Substitutions in an antibody Fv against a Halobacillus helix-turn-helix protein

The starting design was an antibody Fv modelled against a helix-turn-helix domain-containing protein from Halobacillus, with its heavy chain over an aromatic patch and its light chain against charged residues nearby. All structures and binding effects here came from computational prediction, not measurement.

Target sequence: MEKDYDVKVRKAVGRKIKQLREEKGISQEEFAYLVGIDRTYISFIERGRRAPRLPMLYRIANVLEVPASSLVVEVKETPDNNR

Starting design: VH: DVQLQESGPSLVKPSQTLSLTCSVTGDFFEGNRWSWIRKFPGNRLEYMGYVFYDGLLGYNPSLKSRISITRDTSKNQYYLDLNSVTTEDTATYYCANNQGQYWGQGTLVTVSA VL: DIVLTQSPATLSVTPGNSVSLSCRASQSISKYLHWYQQKSHESPRLLIKYASTLLSGIPSRFSGSGSGTDFTLSINSVETEDFGMYFCQQDKSEPYTFGGGTKLEIK

Here is the predicted structure of the unmutated complex.
């Protein structure tokens, strides 16, 4: 059974990577070429179905020209739906 | 600098399991799609399935009840098992990587009584 | 499943002439269409990825075009080493599929 936190982390990181890639105006296939991996794996990462390991995260950050730390987005806050 | 080579039996009897190994020389990189593809007599190609370094799998639904793809990252190998074979499974089997940029030489497997 | 229909099944050409090979998808695959060449007793060789991107080391007489459902592989001034089978392949949607192939043969 997949934990809600793990899903939130993967989706948050994936959305950030997708956002930065699109802001640079590059396609998934060009991005995959620059990172050195399969395009379909990039698609899995951006959709939050896979989390990159740290070395992969650093390669992604380098291609996006951002610090790797900027890809480690906050996920700990939960909205208060009863207040 | 990546090389792939298929190995396994060239003859398998009907109802048995076809088992093949793909040996990879060079880096077995995270994020790369390691595939099995077969070519039937008459030049028809079928994408059978894939595995990633982290174990992510995808199988062709036409084979899903019979196919298993696994890997051993310590040996730089990945494997194909196809259960309950028939003569219709006679084909040349290829392993491939990097969206089909690297291919093994292929191995002909004949299913015959 | 996305069906890729290649036409013609066989194309006879005199070396030096130019040809175009067709691949039609049963639904849009954007540009996620790849072209392979396979000669007798050899493994498939990737020529073009993403409809139009020529792989390094592939002669410039090969080119690809199209998006969505209709794709074309063009060979300007066919050479004798170009004869063989040509396949298109999509990886937009699982299961990934190949076309039935076009045999390019000497006229």
């Amino acid at each position: 059974m997949e934990k809600d936190y793990d899903v939130k982390v993967r989706k948050a990181v994936g959305r950030k990577i997708k956002q930065l890639r699109e802001e640079k105006g590059i396609s998934q296939e060009e991005f995959a070429y620059l990172v050195g991996i399969d395009r379909t794996y990039i698609s899995f990462i951006e959709r939050g179905r896979r989390a990159p390991r740290l070395p992969m995260l650093y390669r992604i950050a380098n291609v996006l020209e951002v610090p790797a730390s900027s890809l480690v987005v906050e996920v700990k806050e939960t909205p208060d739906n009863n207040r | 600098d990546v090389q792939l080579q298929e190995s396994g039996p060239s003859l398998v009897k009907p109802s048995q399991t076809l088992s093949l190994t793909c040996s990879v020389t060079g880096d077995f990189f995270e994020g790369n799609r390691w595939s099995w593809i077969r070519k039937f007599p008459g030049n028809r190609l079928e994408y059978m399935g894939y595995v990633f370094y982290d174990g992510l799998l995808g199988y062709n639904p036409s084979l899903k009840s019979r196919i298993s793809i696994t890997r051993d990252t310590s040996k730089n190998q990945y494997y194909l098992d196809l259960n309950s074979v028939t003569t219709e499974d006679t084909a040349t089997y290829y392993c491939a990587n990097n969206q089909g940029q690297y291919w093994g030489q292929g191995t002909l497997v004949t299913v015959s009584a | 499943d996305i069906v890729l229909t290649q036409s013609p099944a066989t194309l006879s050409v005199t070396p030096g002439n130019s040809v175009s090979l067709s691949c039609r998808a049963s639904q849009s695959i954007s540009k996620y269409l790849h072209w392979y060449q396979q000669k007798s007793h050899e493994s498939p060789r990737l020529l073009i990825k993403y409809a139009s991107t020529l792989l390094s080391g592939i002669p410039s007489r090969f080119s690809g075009s199209g998006s969505g459902t209709d794709f074309t592989l063009s060979i300007n001034s066919v050479e004798t080493e170009d004869f063989g089978m040509y396949f298109c392949q999509q990886d937009k949607s699982e299961p990934y599929t190949f076309g039935g192939g076009t045999k390019l043969e000497i006229k």

Numbering is sequential along each chain. Heavy Phe52, Asp54 and Leu56, in CDR-H2, lay against a target helix carrying Tyr41 and Phe44. Around them, heavy Arg33 and Asp54 formed salt bridges with target Asp38 and Arg50, while light Lys31 and Asp91 paired with target Glu29 and Arg39. Each trial was made on the best design so far, the incumbent.

The first trial put serine in place of heavy Arg33, which packed and formed a salt bridge with target Asp38 and hydrogen-bonded to Thr40. With serine there, predicted binding was weaker than for the incumbent. No reliable bound arrangement emerged. Serine is short and uncharged, so it probably could not replace arginine's anchoring role.

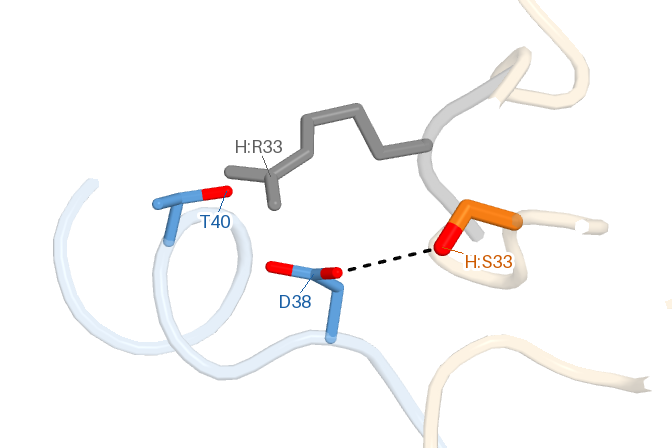
Serine in place of heavy Arg33 near target Asp38 and Thr40, with the old side chain gray, the new one orange and target residues blue. Only one of the repeated predictions is pictured each time, with dashes for its possible hydrogen bonds; the text counts only contacts that most of the models share.

Trial 2 put aspartate in place of light Lys92, a CDR-L3 residue that only grazed target Arg39. The binder was expected to bind more tightly, and this became the incumbent. Aspartate also made little contact, so the gain may have come from replacing a positive charge with a negative one near an arginine-rich surface.

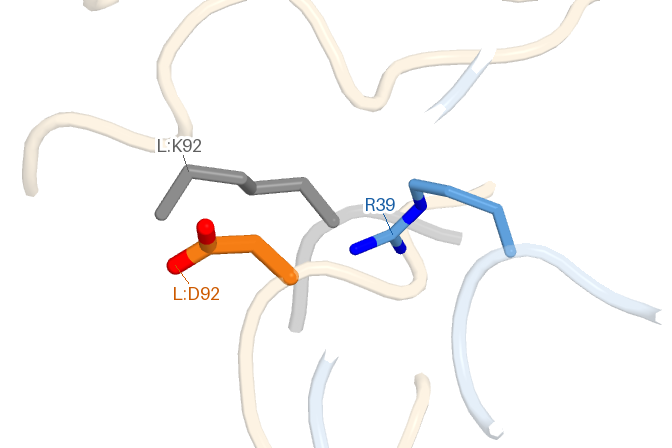
Aspartate in place of light Lys92, with target Arg39.

Trial 3 tried aspartate in place of light Glu94, which formed a salt bridge with target Arg49. The substitution was predicted to be detrimental to binding. Aspartate lost the bridge and just brushed target Phe44. It has the same charge but is one carbon shorter, which suggested that reach mattered.

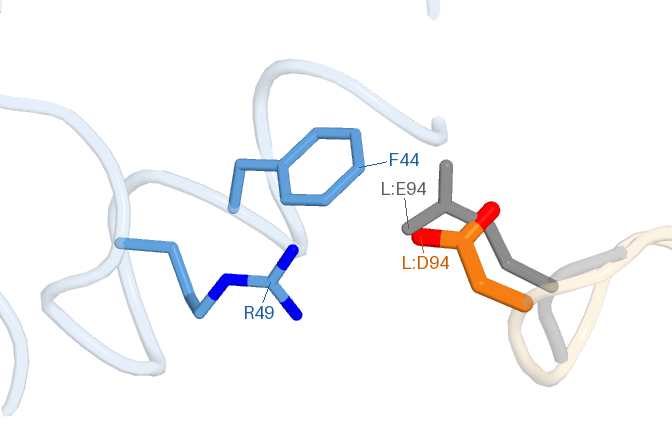
Aspartate in place of light Glu94, with target Phe44 and Arg49.

Trial 4 put phenylalanine in place of heavy Tyr50, which packed against target Phe44. In the prediction this seemed to help binding, and it was carried forward. The ring still packed on Phe44, so the contacts did not explain the gain. Possibly the hydroxyl had been unwelcome beside that nonpolar side chain.

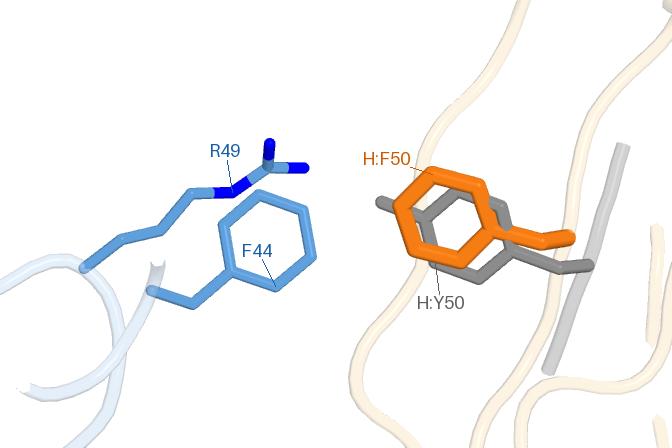
Phenylalanine in place of heavy Tyr50, with target Phe44 and Arg49.

Trial 5 returned to aspartate in place of light Glu94, which now packed on target Phe44 as well as pairing with Arg49. Modelled binding was weaker than for the incumbent. This time the salt bridge survived but the Phe44 packing went. Heavy Asn98 gained contact with target Asp38, and light Tyr96 with Thr40, without making up the difference. Both aspartate results suggested that glutamate's length helped it serve this spot.

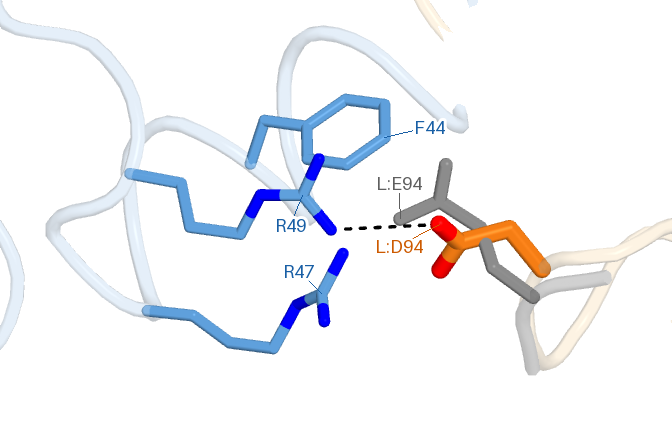
Aspartate in place of light Glu94, with target Phe44, Arg47 and Arg49.

Trial 6 put serine in place of light Tyr50, a CDR-L2 residue resting on target Glu29 and Arg39. The binder was expected to bind about as tightly, so the incumbent stayed. Serine hydrogen-bonded to Glu29, while light Lys31 stopped packing on it. The new polar contact may have offset the lost packing.

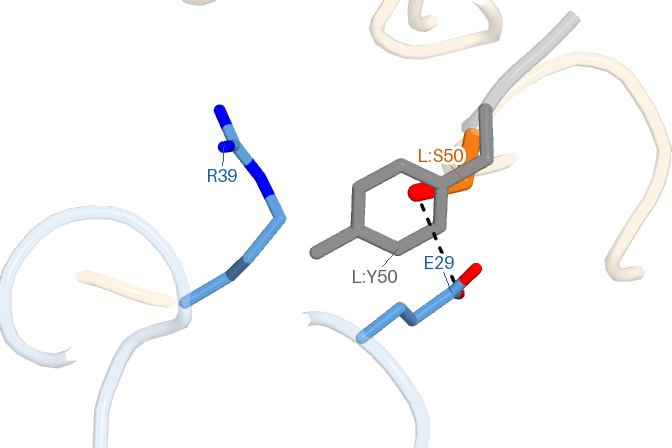
Serine in place of light Tyr50, with target Glu29 and Arg39.

Trial 7 combined asparagine in place of heavy Gly31, phenylalanine in place of heavy Leu56 and tryptophan in place of light Tyr50. The glycine had shared a backbone hydrogen bond with target Asp38, the leucine had packed on Tyr41, Phe44 and Arg50, and the tyrosine on Glu29 and Arg39. The set was predicted to benefit binding, and all three were kept.

Heavy Asn31 made no lasting contact, heavy Phe56 packed on Phe44 and Arg50, and light Trp50 on Glu29. Elsewhere, heavy Phe52 gained packing on target Thr40 and heavy Tyr53 on Ile37 and Tyr41, while heavy Glu30 left Met56. CDR-H2 may have seated better, but no single substitution could be credited.

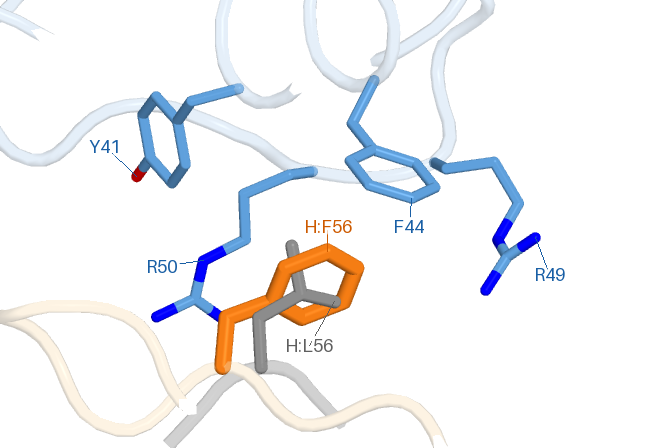
Phenylalanine in place of heavy Leu56, with target Tyr41, Phe44, Arg49 and Arg50.

Trial 8 put glycine in place of heavy Asn32, which lightly touched target Ile37. This seemed not to matter for predicted binding and was not kept. Glycine made no consistent contact, and there had probably been little to lose.

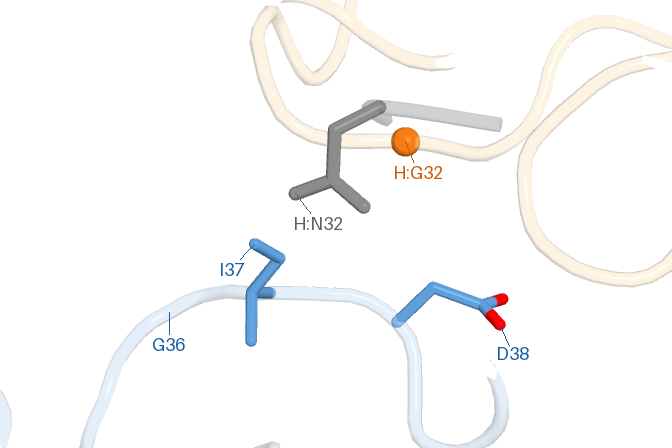
Glycine in place of heavy Asn32, with target Gly36, Ile37 and Asp38.

Trial 9 brought leucine in place of heavy Phe50, glutamate in place of heavy Asp54 and phenylalanine in place of light Tyr96. Phe50 had packed on target Phe44, and Tyr96 had skimmed Thr40 and Phe44. Asp54 had packed and hydrogen-bonded with both Tyr41 and Arg53, the latter through a backbone bond, and paired with Arg50. With these in place, computed binding was far weaker than for the incumbent.

Leucine lost contact with the target, and light Phe96 packed on Thr40. Glutamate kept the hydrogen bonds and reached target Met56 but lost the Arg50 bridge, and heavy Tyr53 came off Tyr41. Losing either the ring contact or the bridge could have been costly.

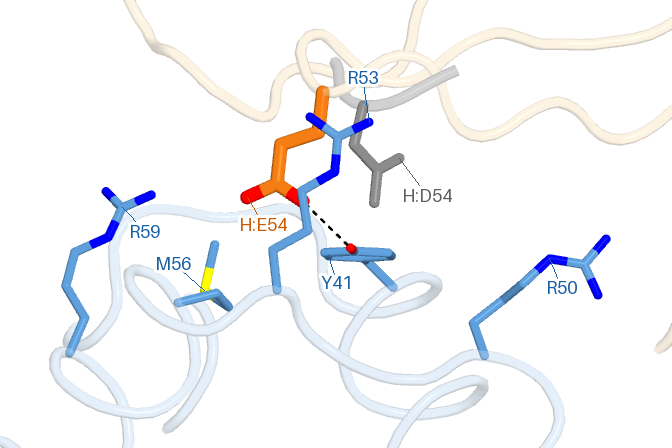
Glutamate in place of heavy Asp54, with target Tyr41, Arg50, Arg53, Met56 and Arg59.

Trial 10 combined glutamate in place of heavy Asp54 with phenylalanine in place of light Tyr32 and threonine in place of light Glu94. Asp54 had engaged target Tyr41, Arg50 and Arg53. Tyr32 had hydrogen-bonded to Glu29 and packed on Arg39, and Glu94 had met Phe44 and Arg49. The binder was expected to bind much less tightly.

Heavy Glu54 held only Tyr41, light Phe32 only Arg39 and light Thr94 only Phe44. Heavy Phe52 and Tyr53 also lost packing. The missing polar links probably outweighed a new salt bridge from light Asp92 to target Arg47.

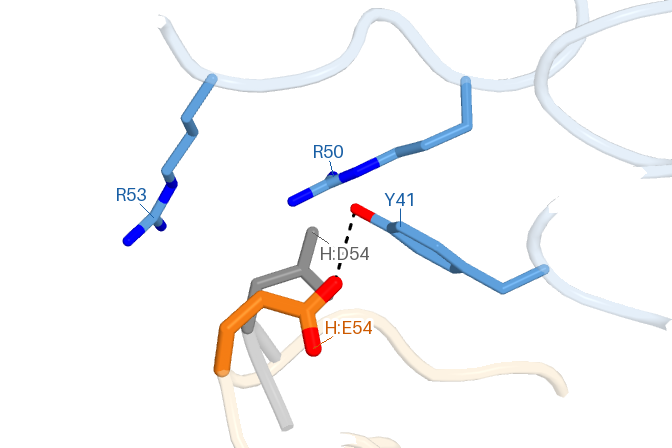
Glutamate in place of heavy Asp54, with target Tyr41, Arg50 and Arg53.

Trial 11 put valine in place of heavy Phe50, valine in place of heavy Tyr53 and isoleucine in place of heavy Asp54. Phe50 had touched target Phe44, Tyr53 had covered Ile37, Tyr41 and Met56, and Asp54 had held Tyr41, Arg50 and Arg53. The combination was predicted to be highly detrimental to binding. The complex could not be modelled with confidence, leaving the cause uncertain, although isoleucine plainly lacks a charge to offer the arginines.

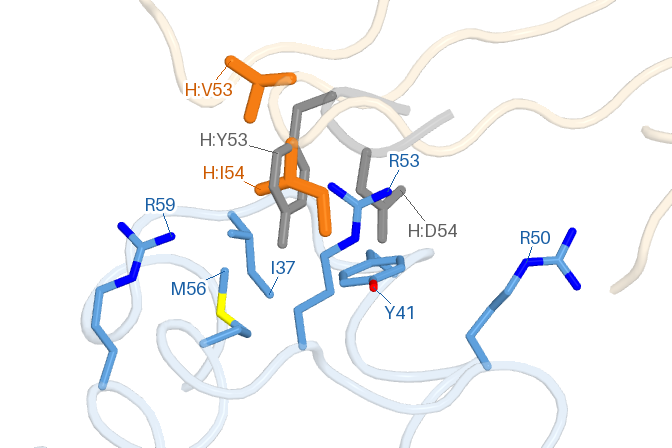
Isoleucine in place of heavy Asp54 and valine in place of heavy Tyr53, with target Ile37, Tyr41, Arg50, Arg53, Met56 and Arg59.

Trial 12 put glycine in place of heavy Phe56, which lay against target Phe44 and Arg50. Predicted binding seemed largely unaffected, and the incumbent stayed. Glycine scarcely reached Arg50, light Tyr96 gained packing on Thr40, and light Lys31 lost its packing on Glu29. The ring was apparently dispensable, perhaps because other residues still covered Phe44.

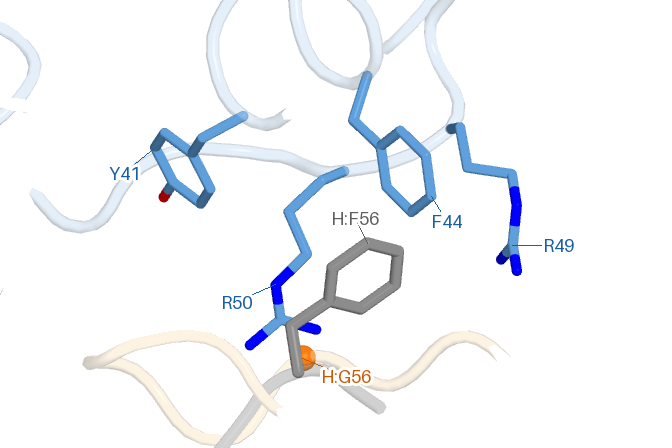
Glycine in place of heavy Phe56, with target Tyr41, Phe44, Arg49 and Arg50.

Trial 13 used leucine in place of heavy Tyr53, tyrosine in place of heavy Phe56 and tyrosine in place of light Glu94. The old residues had respectively contacted target Ile37, Tyr41 and Met56; Phe44 and Arg50; and Phe44 and Arg49. Modelled binding was much weaker than for the incumbent.

Leucine made no stable contact, while heavy Tyr56 kept its packing and added a hydrogen bond to the Arg49 backbone. Light Tyr94 packed on Phe44 without a salt bridge, and light Asp92 again paired with target Arg47. The loss of Glu94 was a plausible contributor, given the aspartate trials, but was not isolated here.

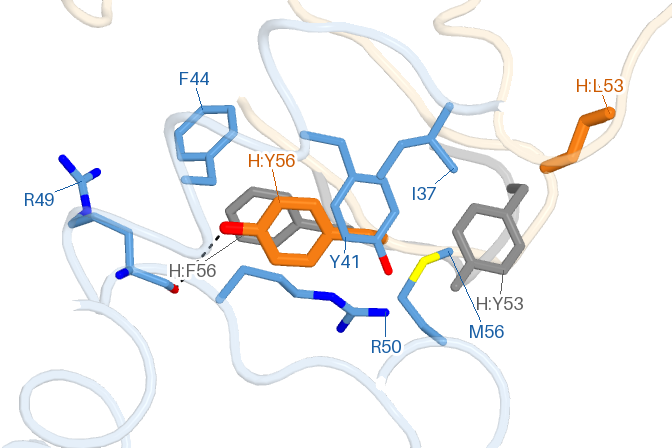
Tyrosine in place of heavy Phe56 and leucine in place of heavy Tyr53, with target Ile37, Tyr41, Phe44, Arg49, Arg50 and Met56.

Trial 14 put tryptophan in place of heavy Phe56, histidine in place of heavy Asn98 and glutamate in place of light Tyr32. Phe56 had packed on target Phe44 and Arg50, Asn98 in CDR-H3 on Asp38, and Tyr32 had met Glu29 and Arg39. The binder was expected to bind far less tightly. No dependable complex was obtained. Crowding by the larger side chains, or repulsion between the new glutamate and target Glu29, might have contributed.

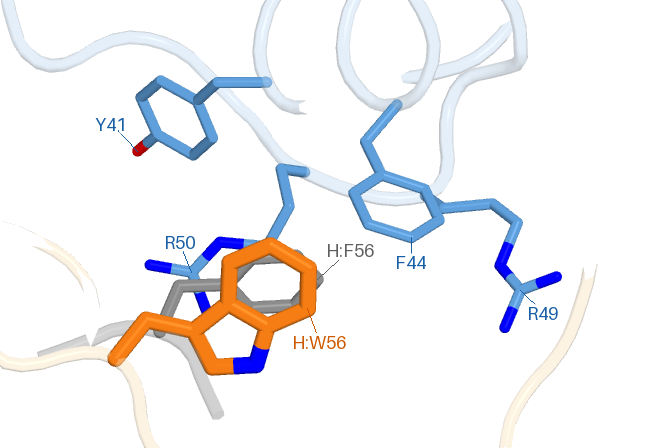
Tryptophan in place of heavy Phe56, with target Tyr41, Phe44, Arg49 and Arg50.

Trial 15 tried only serine in place of light Tyr32, the CDR-L1 residue that hydrogen-bonded to target Glu29 and packed on Arg39. This was predicted to be detrimental to binding. Serine hardly reached Arg39, and light Lys31 lost Glu29, although light Lys49 paired with Glu29 instead and light Trp50 packed on Arg39. Tyrosine probably suited the spot by offering both a ring and a far-reaching hydroxyl.

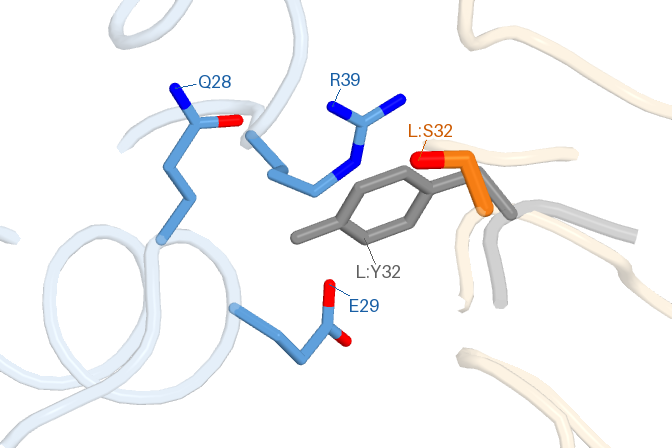
Serine in place of light Tyr32, with target Gln28, Glu29 and Arg39.

Trial 16 put phenylalanine in place of heavy Tyr53, which packed on target Ile37, Tyr41 and Met56. It seemed to make little difference to computed binding and was not adopted. Phenylalanine retained only Tyr41, and heavy Arg33 lost its packing on Asp38. The hydroxyl apparently added little.

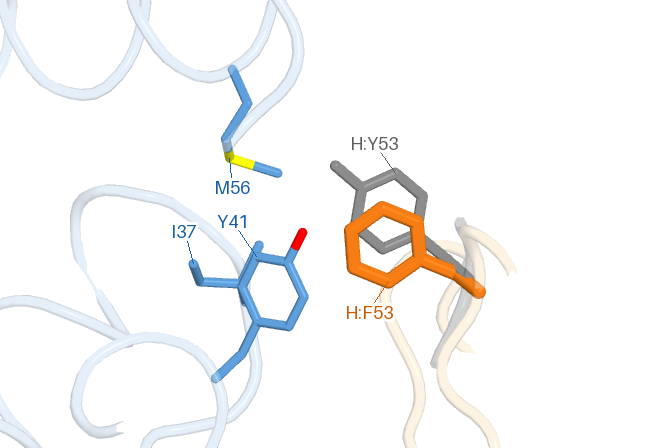
Phenylalanine in place of heavy Tyr53, with target Ile37, Tyr41 and Met56.

Trial 17 put alanine in place of heavy Asn98, which rested against target Asp38. With alanine there, predicted binding was weaker than for the incumbent. Alanine still packed on Asp38, so the contacts gave no clear explanation. A polar amide may be the better neighbor for a carboxylate.

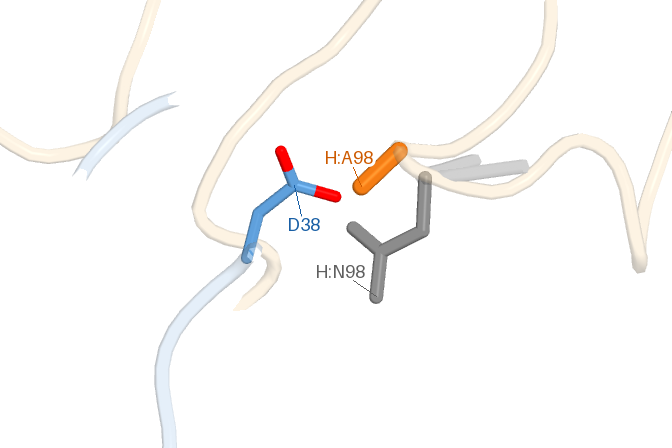
Alanine in place of heavy Asn98, with target Asp38.

Trial 18 put glycine in place of heavy Tyr53, removing the side chain that covered target Ile37, Tyr41 and Met56. The binder was expected to bind about as tightly, and the incumbent stayed. Glycine had no persistent contact, and heavy Arg33 and Phe52 lost some packing. New backbone hydrogen bonds, from heavy Asn31 to target Asp38 and light Asp92 to Arg47, may have compensated.

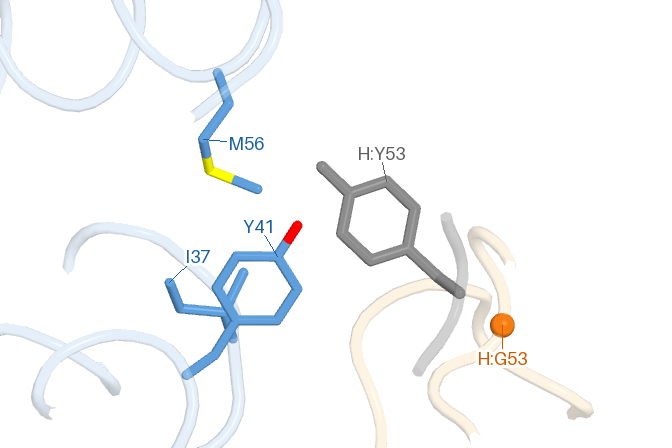
Glycine in place of heavy Tyr53, with target Ile37, Tyr41 and Met56.

The best design overall came from trial 7, carrying heavy Asn31, Phe50 and Phe56 and light Trp50 and Asp92. It was predicted to bind far better than the start, with moderate confidence in the modelled interface.

Final design: VH: DVQLQESGPSLVKPSQTLSLTCSVTGDFFENNRWSWIRKFPGNRLEYMGFVFYDGFLGYNPSLKSRISITRDTSKNQYYLDLNSVTTEDTATYYCANNQGQYWGQGTLVTVSA VL: DIVLTQSPATLSVTPGNSVSLSCRASQSISKYLHWYQQKSHESPRLLIKWASTLLSGIPSRFSGSGSGTDFTLSINSVETEDFGMYFCQQDDSEPYTFGGGTKLEIK

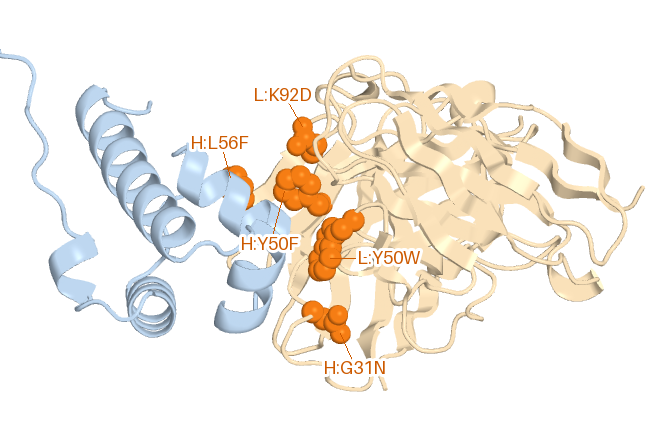
The whole final complex, with the target pale blue, the binder pale orange and side chains that differ from the start as orange spheres.

For this target, the predictions favored an aromatic center surrounded by matched charges and polar groups. Single substitutions supported heavy Arg33 against target Asp38 and Thr40, light Glu94 against Phe44 and Arg49, light Tyr32 against Glu29 and Arg39, and heavy Asn98 beside Asp38. Phenylalanine was preferred to tyrosine at heavy 50, and aspartate to lysine at light 92. Heavy Asp54 looked worth keeping for Tyr41, Arg50 and Arg53, though it was only ever changed alongside other residues. Heavy Phe52 and light Lys31 and Asp91 also sat in the interface but were never varied.

Heavy 32, 53 and 56 and light 50 each tolerated a much smaller residue, so visible packing did not always mean predicted strength. What the predictions argued against was shortening the side chains at heavy 33 and 98 or light 32 and 94, even when, as with aspartate at light 94, the charge stayed the same.